Designing a nanobody against HypA

An isoleucine on a β-strand marks the middle of this site, offering a binder both a greasy side chain and backbone to pair with. It belongs to our target, the hydrogenase maturation factor HypA from Planctomycetota. Every structure and binding effect here comes from a prediction model, not a laboratory experiment.

The target: MHEVALVESLLQSVQEHIHDSGVTGQVRRVEVVIGRLSGVVPEAFRFAFEVLSPDVLGPGCELVIREIPAVCRCRQCGAVSELSEMILYCPRCQSDDVLIEGGRDLLLQSIELDEEAESGDPRPGEPD

The starting nanobody: QVQLQESGGGLVQAGGSLRLSCAASGRTSSLGEVGWFRQAPGKEREFVATVNLGSGIIVYADFVKGRFTLSRDNAKNMVYLQMNSLKPEDTAVYYCGALRKGSKRVRRNDVDYWGQGTQVTVSS

In silico complex, binder last:
């Protein structure tokens, strides 16, 4: 399934970011941004996340999805319209002379991390 | 060569909100990550939220529980922390911290630059 592969890639990105930060801990929440023209079905993505994330990130990780629209810029009437579905014409004047911008992304936005413990750090200098 | 200046701290009752600001100046193009940290009396400084300036990915500490939101205005070299539903245990000095591009670290609170801190006090 297409969404399964996307979730696997997302989980890999989460793990790499946590590893690069030098912190061990439990990932509690992952927020993604899904463009409405991305081809990603949010419900399928969520289902795949619920199936795959326990084995990768541990149990209880919450997925937060934020959907964002694409923008239609009409060259005939000049309107700028937000699109929530896949149409290729101006919603105001029905012209097909349009530019569709944005709304094609699937992006990891944020991670909430429960650190296990801090230990052994050199003391930082005092702030002035 | 980067200076960080926090503002927006103060006294607030439990359940209230505050918005902290961090202004960065100097060679800000050299920064790879910026974020917020806090230190309560007698405790070690702990991370609150950080953003990777290249990827845009934000990492929050678990105790945040969705109550705080990190945001930024790149045109103004500003990083914000919106703190909602504040609790007395959030009382601390809050610091802006920044890490240069390519720097390696052992812990999330191991950064290259610190601000002076702004006091947040949440009364019950």
């Amino acid at each position: 399934m297409h969404e399964v592969a996307l979730v696997e890639s997302l989980l890999q990105s989460v793990q790499e970011h946590i590893h690069d930060s030098g912190v061990t801990g439990q990932v509690r929440r992952v927020e993604v941004v899904i463009g409405r023209l991305s081809g990603v079905v949010p419900e399928a993505f969520r289902f795949a996340f619920e199936v795959l994330s326990p084995d990768v990130l541990g149990p209880g990780c919450e997925l937060v999805i934020r959907e964002i629209p694409a923008v239609c810029r009409c060259r005939q009437c000049g309107a700028v319209s937000e699109l929530s579905e896949m149409i290729l014409y101006c919603p105001r004047c029905q012209s097909d002379d349009v530019l569709i911008e944005g709304g094609r992304d699937l992006l990891l936005q944020s991670i909430e991390l429960d650190e296990e413990a801090e230990s052994g750090d050199p003391r930082p200098g005092e702030p002035d | 060569q980067v200076q960080l200046q926090e503002s927006g701290g103060g006294l607030v009752q439990a359940g209230g909100s505050l918005r902290l600001s961090c202004a960065a100046s100097g060679r800000t193009s050299s920064l790879g990550e910026v974020g917020w940290f806090r230190q309560a009396p007698g405790k070690e400084r702990e991370f609150v939220a950080t953003v990777n300036l290249g990827s845009g990915i934000i990492v929050y500490a678990d105790f945040v529980k969705g109550r705080f939101t990190l945001s930024r205005d790149n045109a103004k070299n500003m990083v914000y922390l919106q703190m909602n539903s504040l609790k007395p245990e959030d009382t601390a000095v809050y610091y802006c911290g920044a890490l240069r591009k390519g720097s390696k670290r052992v812990r999330r609170n191991d950064v290259d630059y610190w601000g002076q801190g702004t006091q947040v006090t949440v009364s019950s």

Numbering runs sequentially along each chain, without antibody conventions. That isoleucine is target Ile111. Binder residues 58 to 62, running from CDR2 into the framework, pair with its strand, while CDR3 reaches the end of a neighbouring helix. All swaps are in the binder, and each mutant is compared with the template, the best design so far.

1. We begin with Ile57Ser and Ile58Tyr. Binder Ile57 rests against target His17, Leu108 and Ile111, while Ile58 makes backbone hydrogen bonds with target Gln109 and Ile111. The mutant scores far below the template. No reliable pose emerges; lost hydrophobic contact, added bulk or both could be responsible.

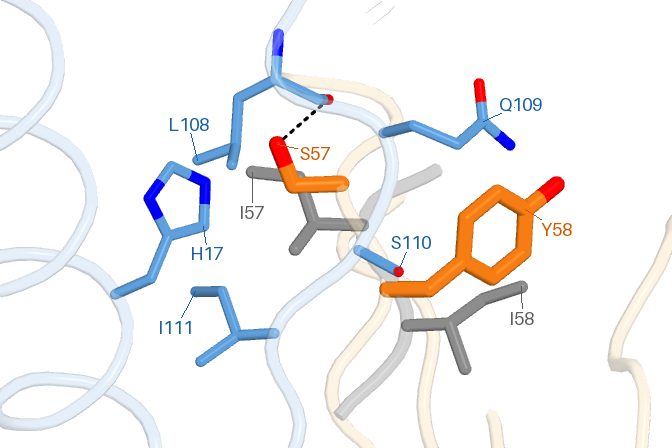
Ile57Ser and Ile58Tyr near target His17, Leu108 and Ile111, with old side chains gray, new ones orange and target residues blue. The close-ups each come from a single predicted structure, whose polar contacts are dashed; the text goes by what most predictions agree on, which may be fewer bonds.

2. Next come Val59Pro and Arg105Leu. Val59 lies on target Ile111 and Leu113; Arg105, in CDR3, grazes target Ser21 and Gly22. Predicted binding is far worse. The model cannot place the binder confidently, perhaps because proline here distorts the pairing strand.

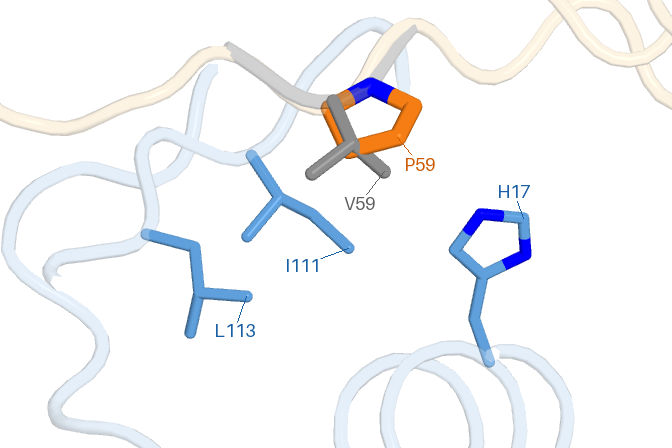
Val59Pro, laid onto the earlier pose, beside target His17, Ile111 and Leu113.

3. Ile58Asp and Val59Ile alter the same pairing position and its neighbour over target Ile111 and Leu113. The score is about level, so the template stays. Asp58 touches target Ser110 and keeps only the Ile111 backbone bond, while Ile59 meets target His17 and Ile111. Position 58 apparently need not be hydrophobic.

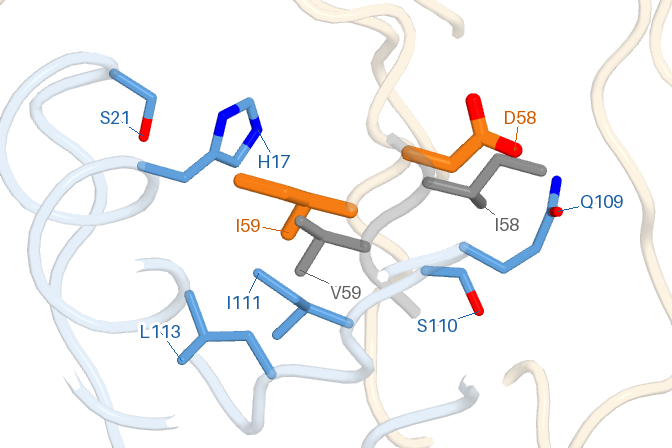
Ile58Asp and Val59Ile with target His17, Ser110, Ile111 and Leu113.

4. Now take Asn52Ser and Asp110Asn. Binder Asn52 brushes target His17, and binder Asp110, in CDR3, has no lasting contact. This mutant is superior by the score and becomes the template. Ser52 still only brushes the histidine and Asn110 stays clear, so the contacts leave the gain unexplained.

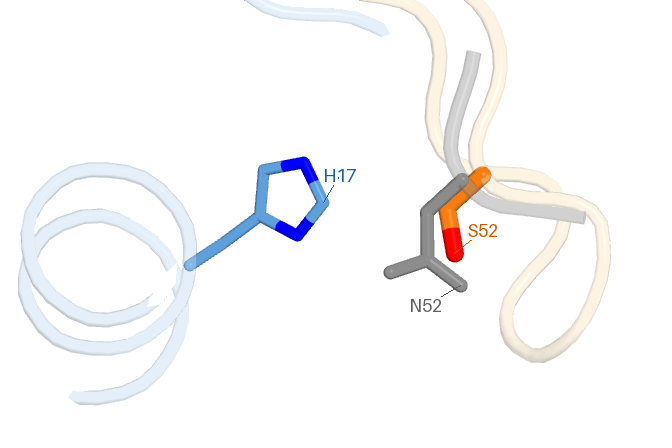
Asn52Ser beside target His17.

5. Ser52Asn reverses the swap near target His17, and Ile58Pro replaces a residue that touches target Ser110 and pairs with Gln109 and Ile111. The result scores below the template. The pose shifts, Asn52 settles on His17, and Pro58 retains only the Ile111 bond. Proline has no amide hydrogen to donate, but Asp58 also lost the Gln109 bond without an overall penalty, so the cause is uncertain.

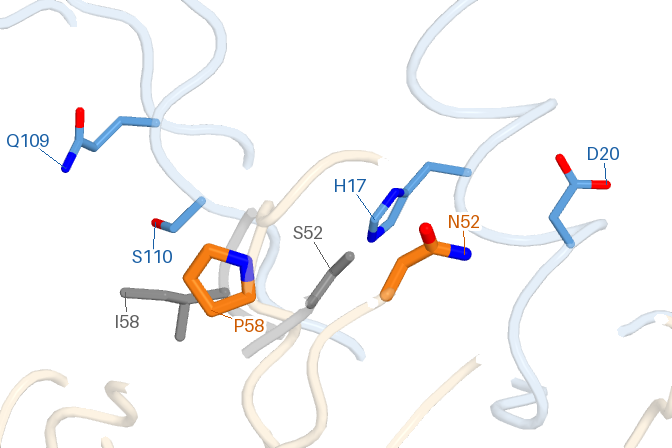
Ile58Pro and Ser52Asn near target His17, Gln109 and Ser110.

6. In CDR3 we try Arg105Thr and Arg108His. Arg105 skims target Ser21 and Gly22, while Arg108 leans on target Val23 and Glu115. The mutant is predicted to bind worse. Thr105 touches Ser21 and binder Arg107 takes up Val23, but His108 makes only glancing contacts. Losing a positive charge beside Glu115 may be the cost.

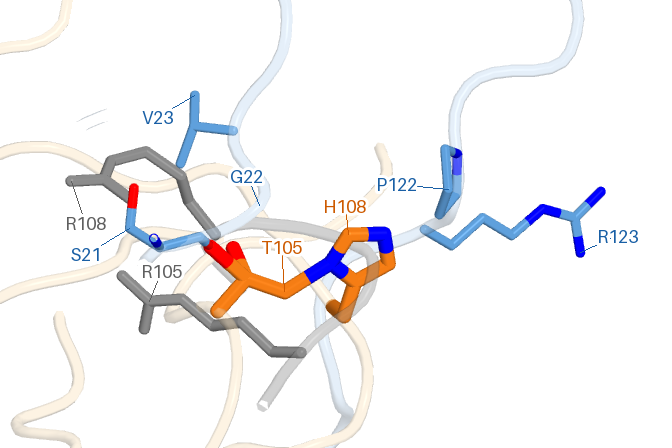
Arg108His and Arg105Thr near target Ser21, Gly22 and Val23, with the old binder laid onto the new pose.

7. Ile57Asn removes the isoleucine on target His17, Leu108 and Ile111, and Val106Met changes a light contact with target Gly22 and Val23. By the score, this is far inferior. The binder docks differently, with Asn57 at target Leu83, Ser84 and Glu85, and Met106 hydrogen-bonded to target Arg92. A polar residue at 57 probably cannot hold the original hydrophobic patch.

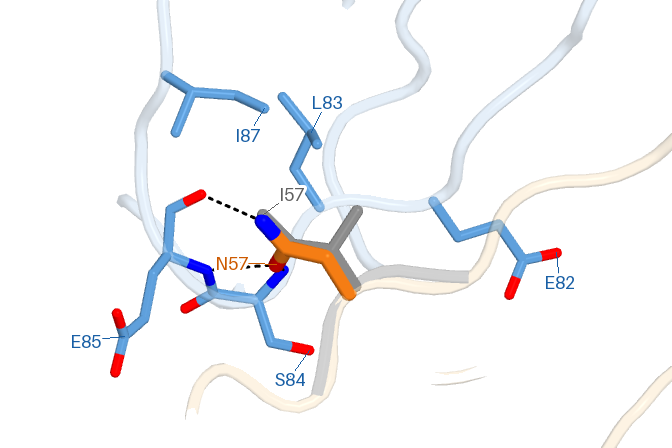
Ile57Asn near target Leu83, Ser84 and Glu85, with the old binder laid onto the new pose.

8. With Ile58Arg and Val59Leu, we enlarge both residues along target Gln109 to Leu113. The mutant scores below the template. Both keep their partners in a shifted pose, and binder Arg108 even gains a salt bridge to target Glu115. The contacts give no clear reason, though extra bulk may unsettle the fit.

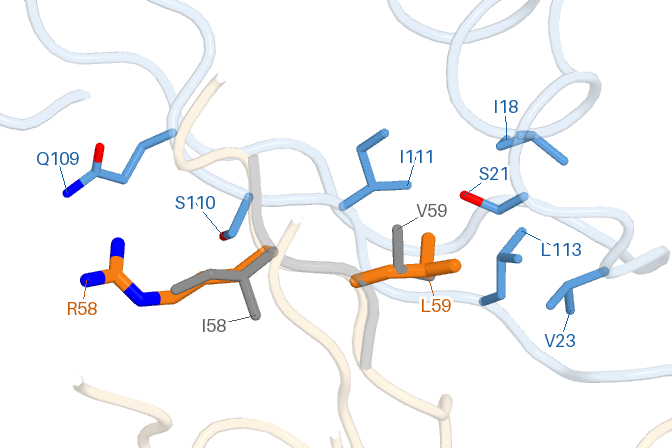
Val59Leu and Ile58Arg with target Gln109, Ser110, Ile111 and Leu113.

9. Val59Glu puts a charge where valine covers target Ile111 and Leu113, and Lys104Val removes one that just reaches target Asp20. The score falls far below the template's. No dependable pose remains, plausibly because burying a carboxylate among hydrocarbons is expensive.

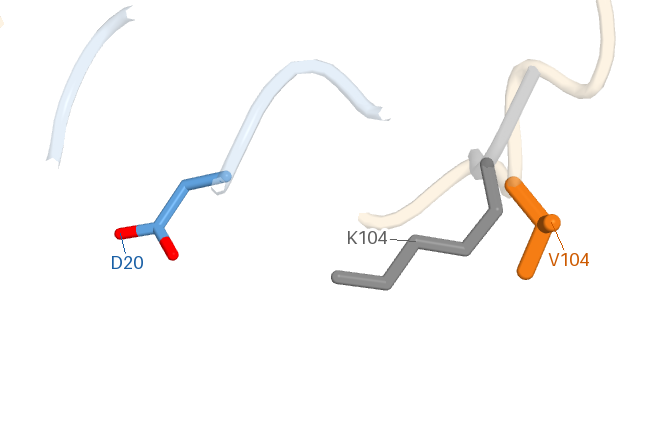
Lys104Val, laid onto the earlier pose, near target Asp20.

10. Ser52Leu and Ile58Tyr change the slight contact with target His17 and the residue pairing beside target Ser110. This mutant is predicted to bind far worse. Its placement is again uncertain, and either larger side chain might crowd the interface.

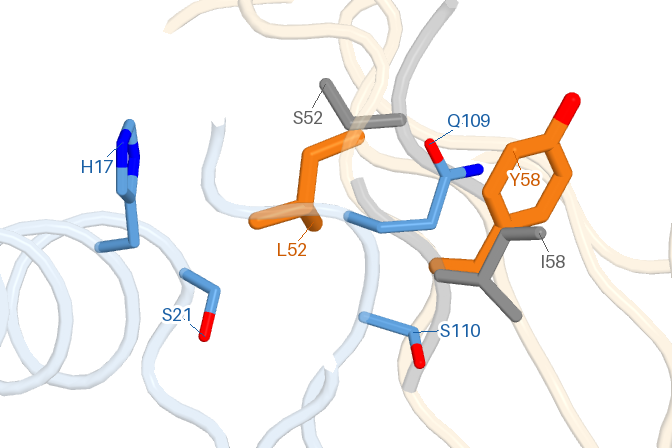
Ile58Tyr and Ser52Leu near target His17, Ser21 and Ser110.

11. Consider Glu33Asn with Ser52Asn. Glu33, in CDR1, has no steady partner, and Ser52 grazes target His17. The pair scores above the template and is carried forward. In a shifted pose, binder Asn33 and Leu99 meet target Ser21, while binder Asn52 and Ser55 meet His17. Binder Phe47 moves from target Glu115 to Val23, and the backbone bond to target Gln109 goes. Removing an acid may ease the approach to a helix carrying Asp20.

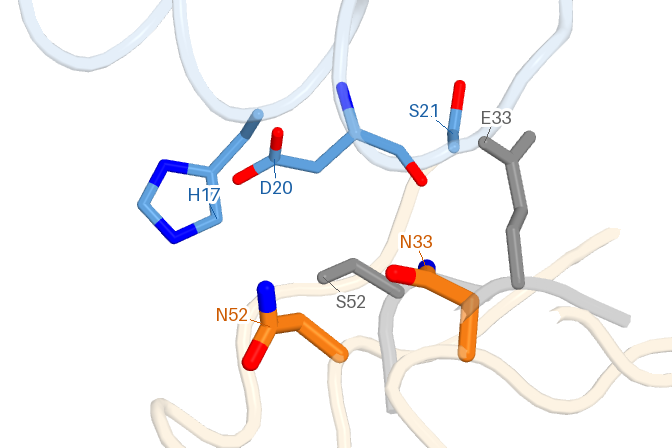
Ser52Asn and Glu33Asn with target His17, Asp20 and Ser21.

12. Ile58Pro now comes with Val106Pro. Here Ile58 pairs only with target Ile111, and Val106 has no consistent contact. Predicted binding is better, giving us a new template. Pro58 keeps that bond and touches target Ser110, binder Val59 gains target Ile18, and Pro106 stays free. Unlike in mutant 5, the template has no Gln109 bond to lose, and either proline may helpfully stiffen the binder.

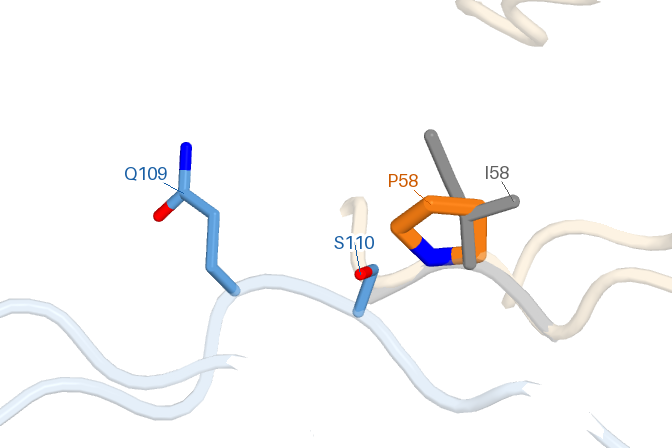
Ile58Pro beside target Gln109 and Ser110.

13. Ile57Glu and Leu99Gln replace a residue on target His17 and Leu108 and one skimming target Asp20 to Gly22. The mutant is far inferior by the score. No trustworthy pose appears. Serine, asparagine and glutamate at 57 all accompany steep drops, suggesting a need for hydrophobic packing.

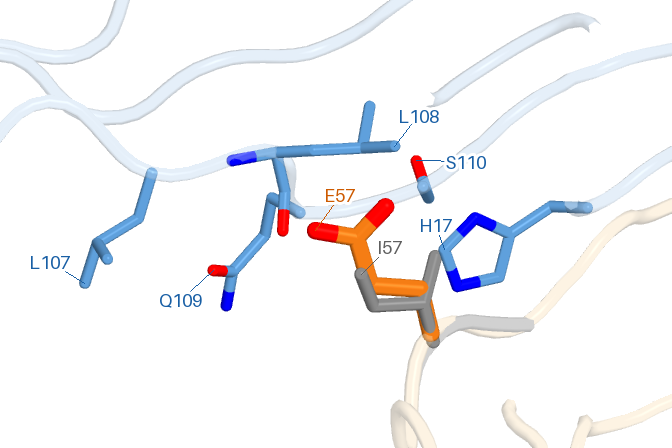
Ile57Glu, laid onto the earlier pose, near target His17 and Leu108.

14. Asn33Gln lengthens the residue on target Ser21, and Val59Phe enlarges the one on target Ile18 and Ile111. Together they score far below the template. Gln33 hydrogen-bonds to the Ser21 backbone and Phe59 touches both helix and strand broadly, but the pose shifts and binder Asn52 and Ser55 lose target His17. The ring may wedge the partners apart.

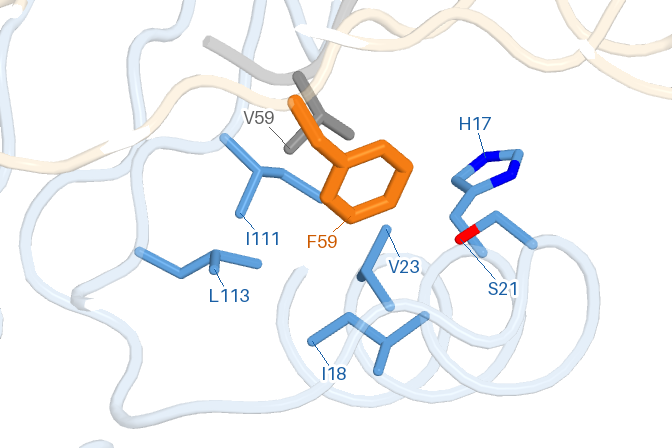
Val59Phe among target His17, Ile18, Ser21, Val23, Ile111 and Leu113.

15. Pro58Val changes the residue at target Ser110 and Ile111, while Arg107Leu changes one without a stable contact. The mutant is predicted to bind worse. Val58 keeps the backbone bond and Leu107 finds target Arg123, but binder Asn33 leaves target Ser21 and Val59 leaves Ile18. Proline's rigidity may have supported that fit.

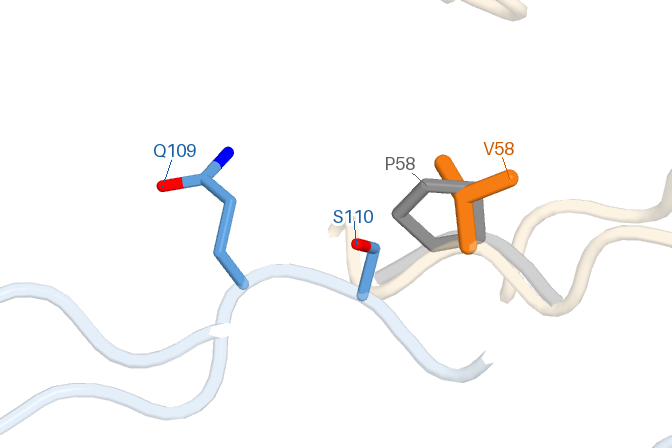
Pro58Val beside target Gln109 and Ser110.

16. Asn52Leu and Pro58Tyr replace the residues lying on target His17 and Ser110. This combination scores far below the template. Leu52 reaches target His17 and Ser21, and Tyr58 restores the Gln109 backbone bond, yet the shifted binder loses its Asn33 contact with Ser21 and its Val59 contact with Ile18. Bulk at either position is a plausible cause.

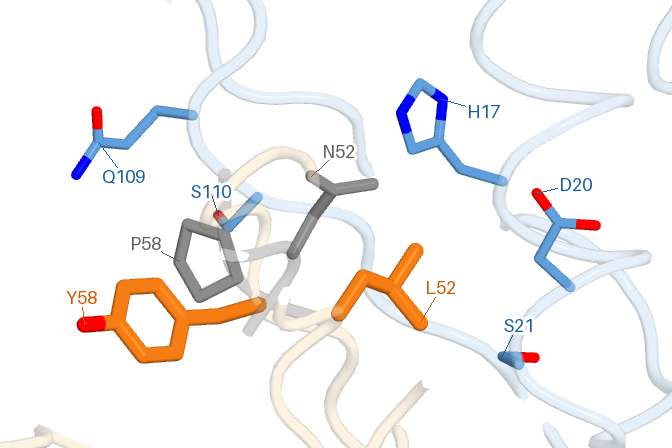
Pro58Tyr and Asn52Leu near target His17, Ser21, Gln109 and Ser110.

The best design overall is mutant 12, which differs from the start by Glu33Asn, Ile58Pro, Val106Pro and Asp110Asn. It scores far above the start, with a confidently predicted interface.

Its sequence: QVQLQESGGGLVQAGGSLRLSCAASGRTSSLGNVGWFRQAPGKEREFVATVNLGSGIPVYADFVKGRFTLSRDNAKNMVYLQMNSLKPEDTAVYYCGALRKGSKRPRRNNVDYWGQGTQVTVSS

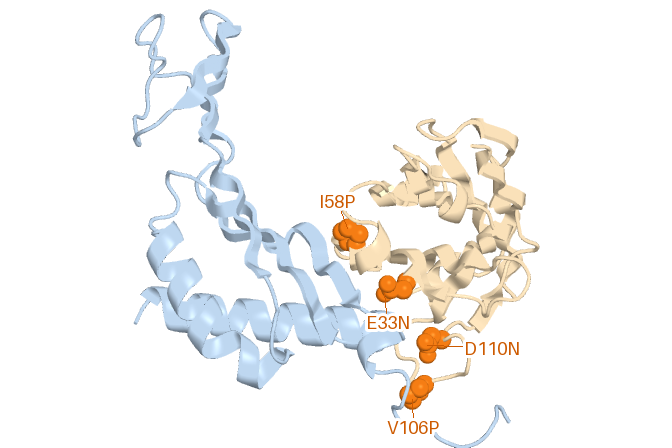
The final complex, with the target pale blue, the binder pale orange and side chains that differ from the start as orange spheres.

So what does HypA want? The predictions favor backbone pairing of binder Pro58, Tyr60 and Asp62 with target Ile111 and Leu113. Beside it, they favor compact, branched hydrophobes: binder Ile57 on target His17 and Leu108, and Val59 on target Ile18 and Ile111. Small polar residues suit the helix, with binder Asn52 and Ser55 at target His17 and Asn33 at Ser21, while framework Phe47 covers target Val23. Proline at 58 is favored in the final setting, though not in every one.

The predictions argue against polar residues at 57, against proline, glutamate or a large ring at 59, and against leucine at 52 or tyrosine at 58. Because every swap comes with a partner, these preferences are inferences from patterns across the mutants.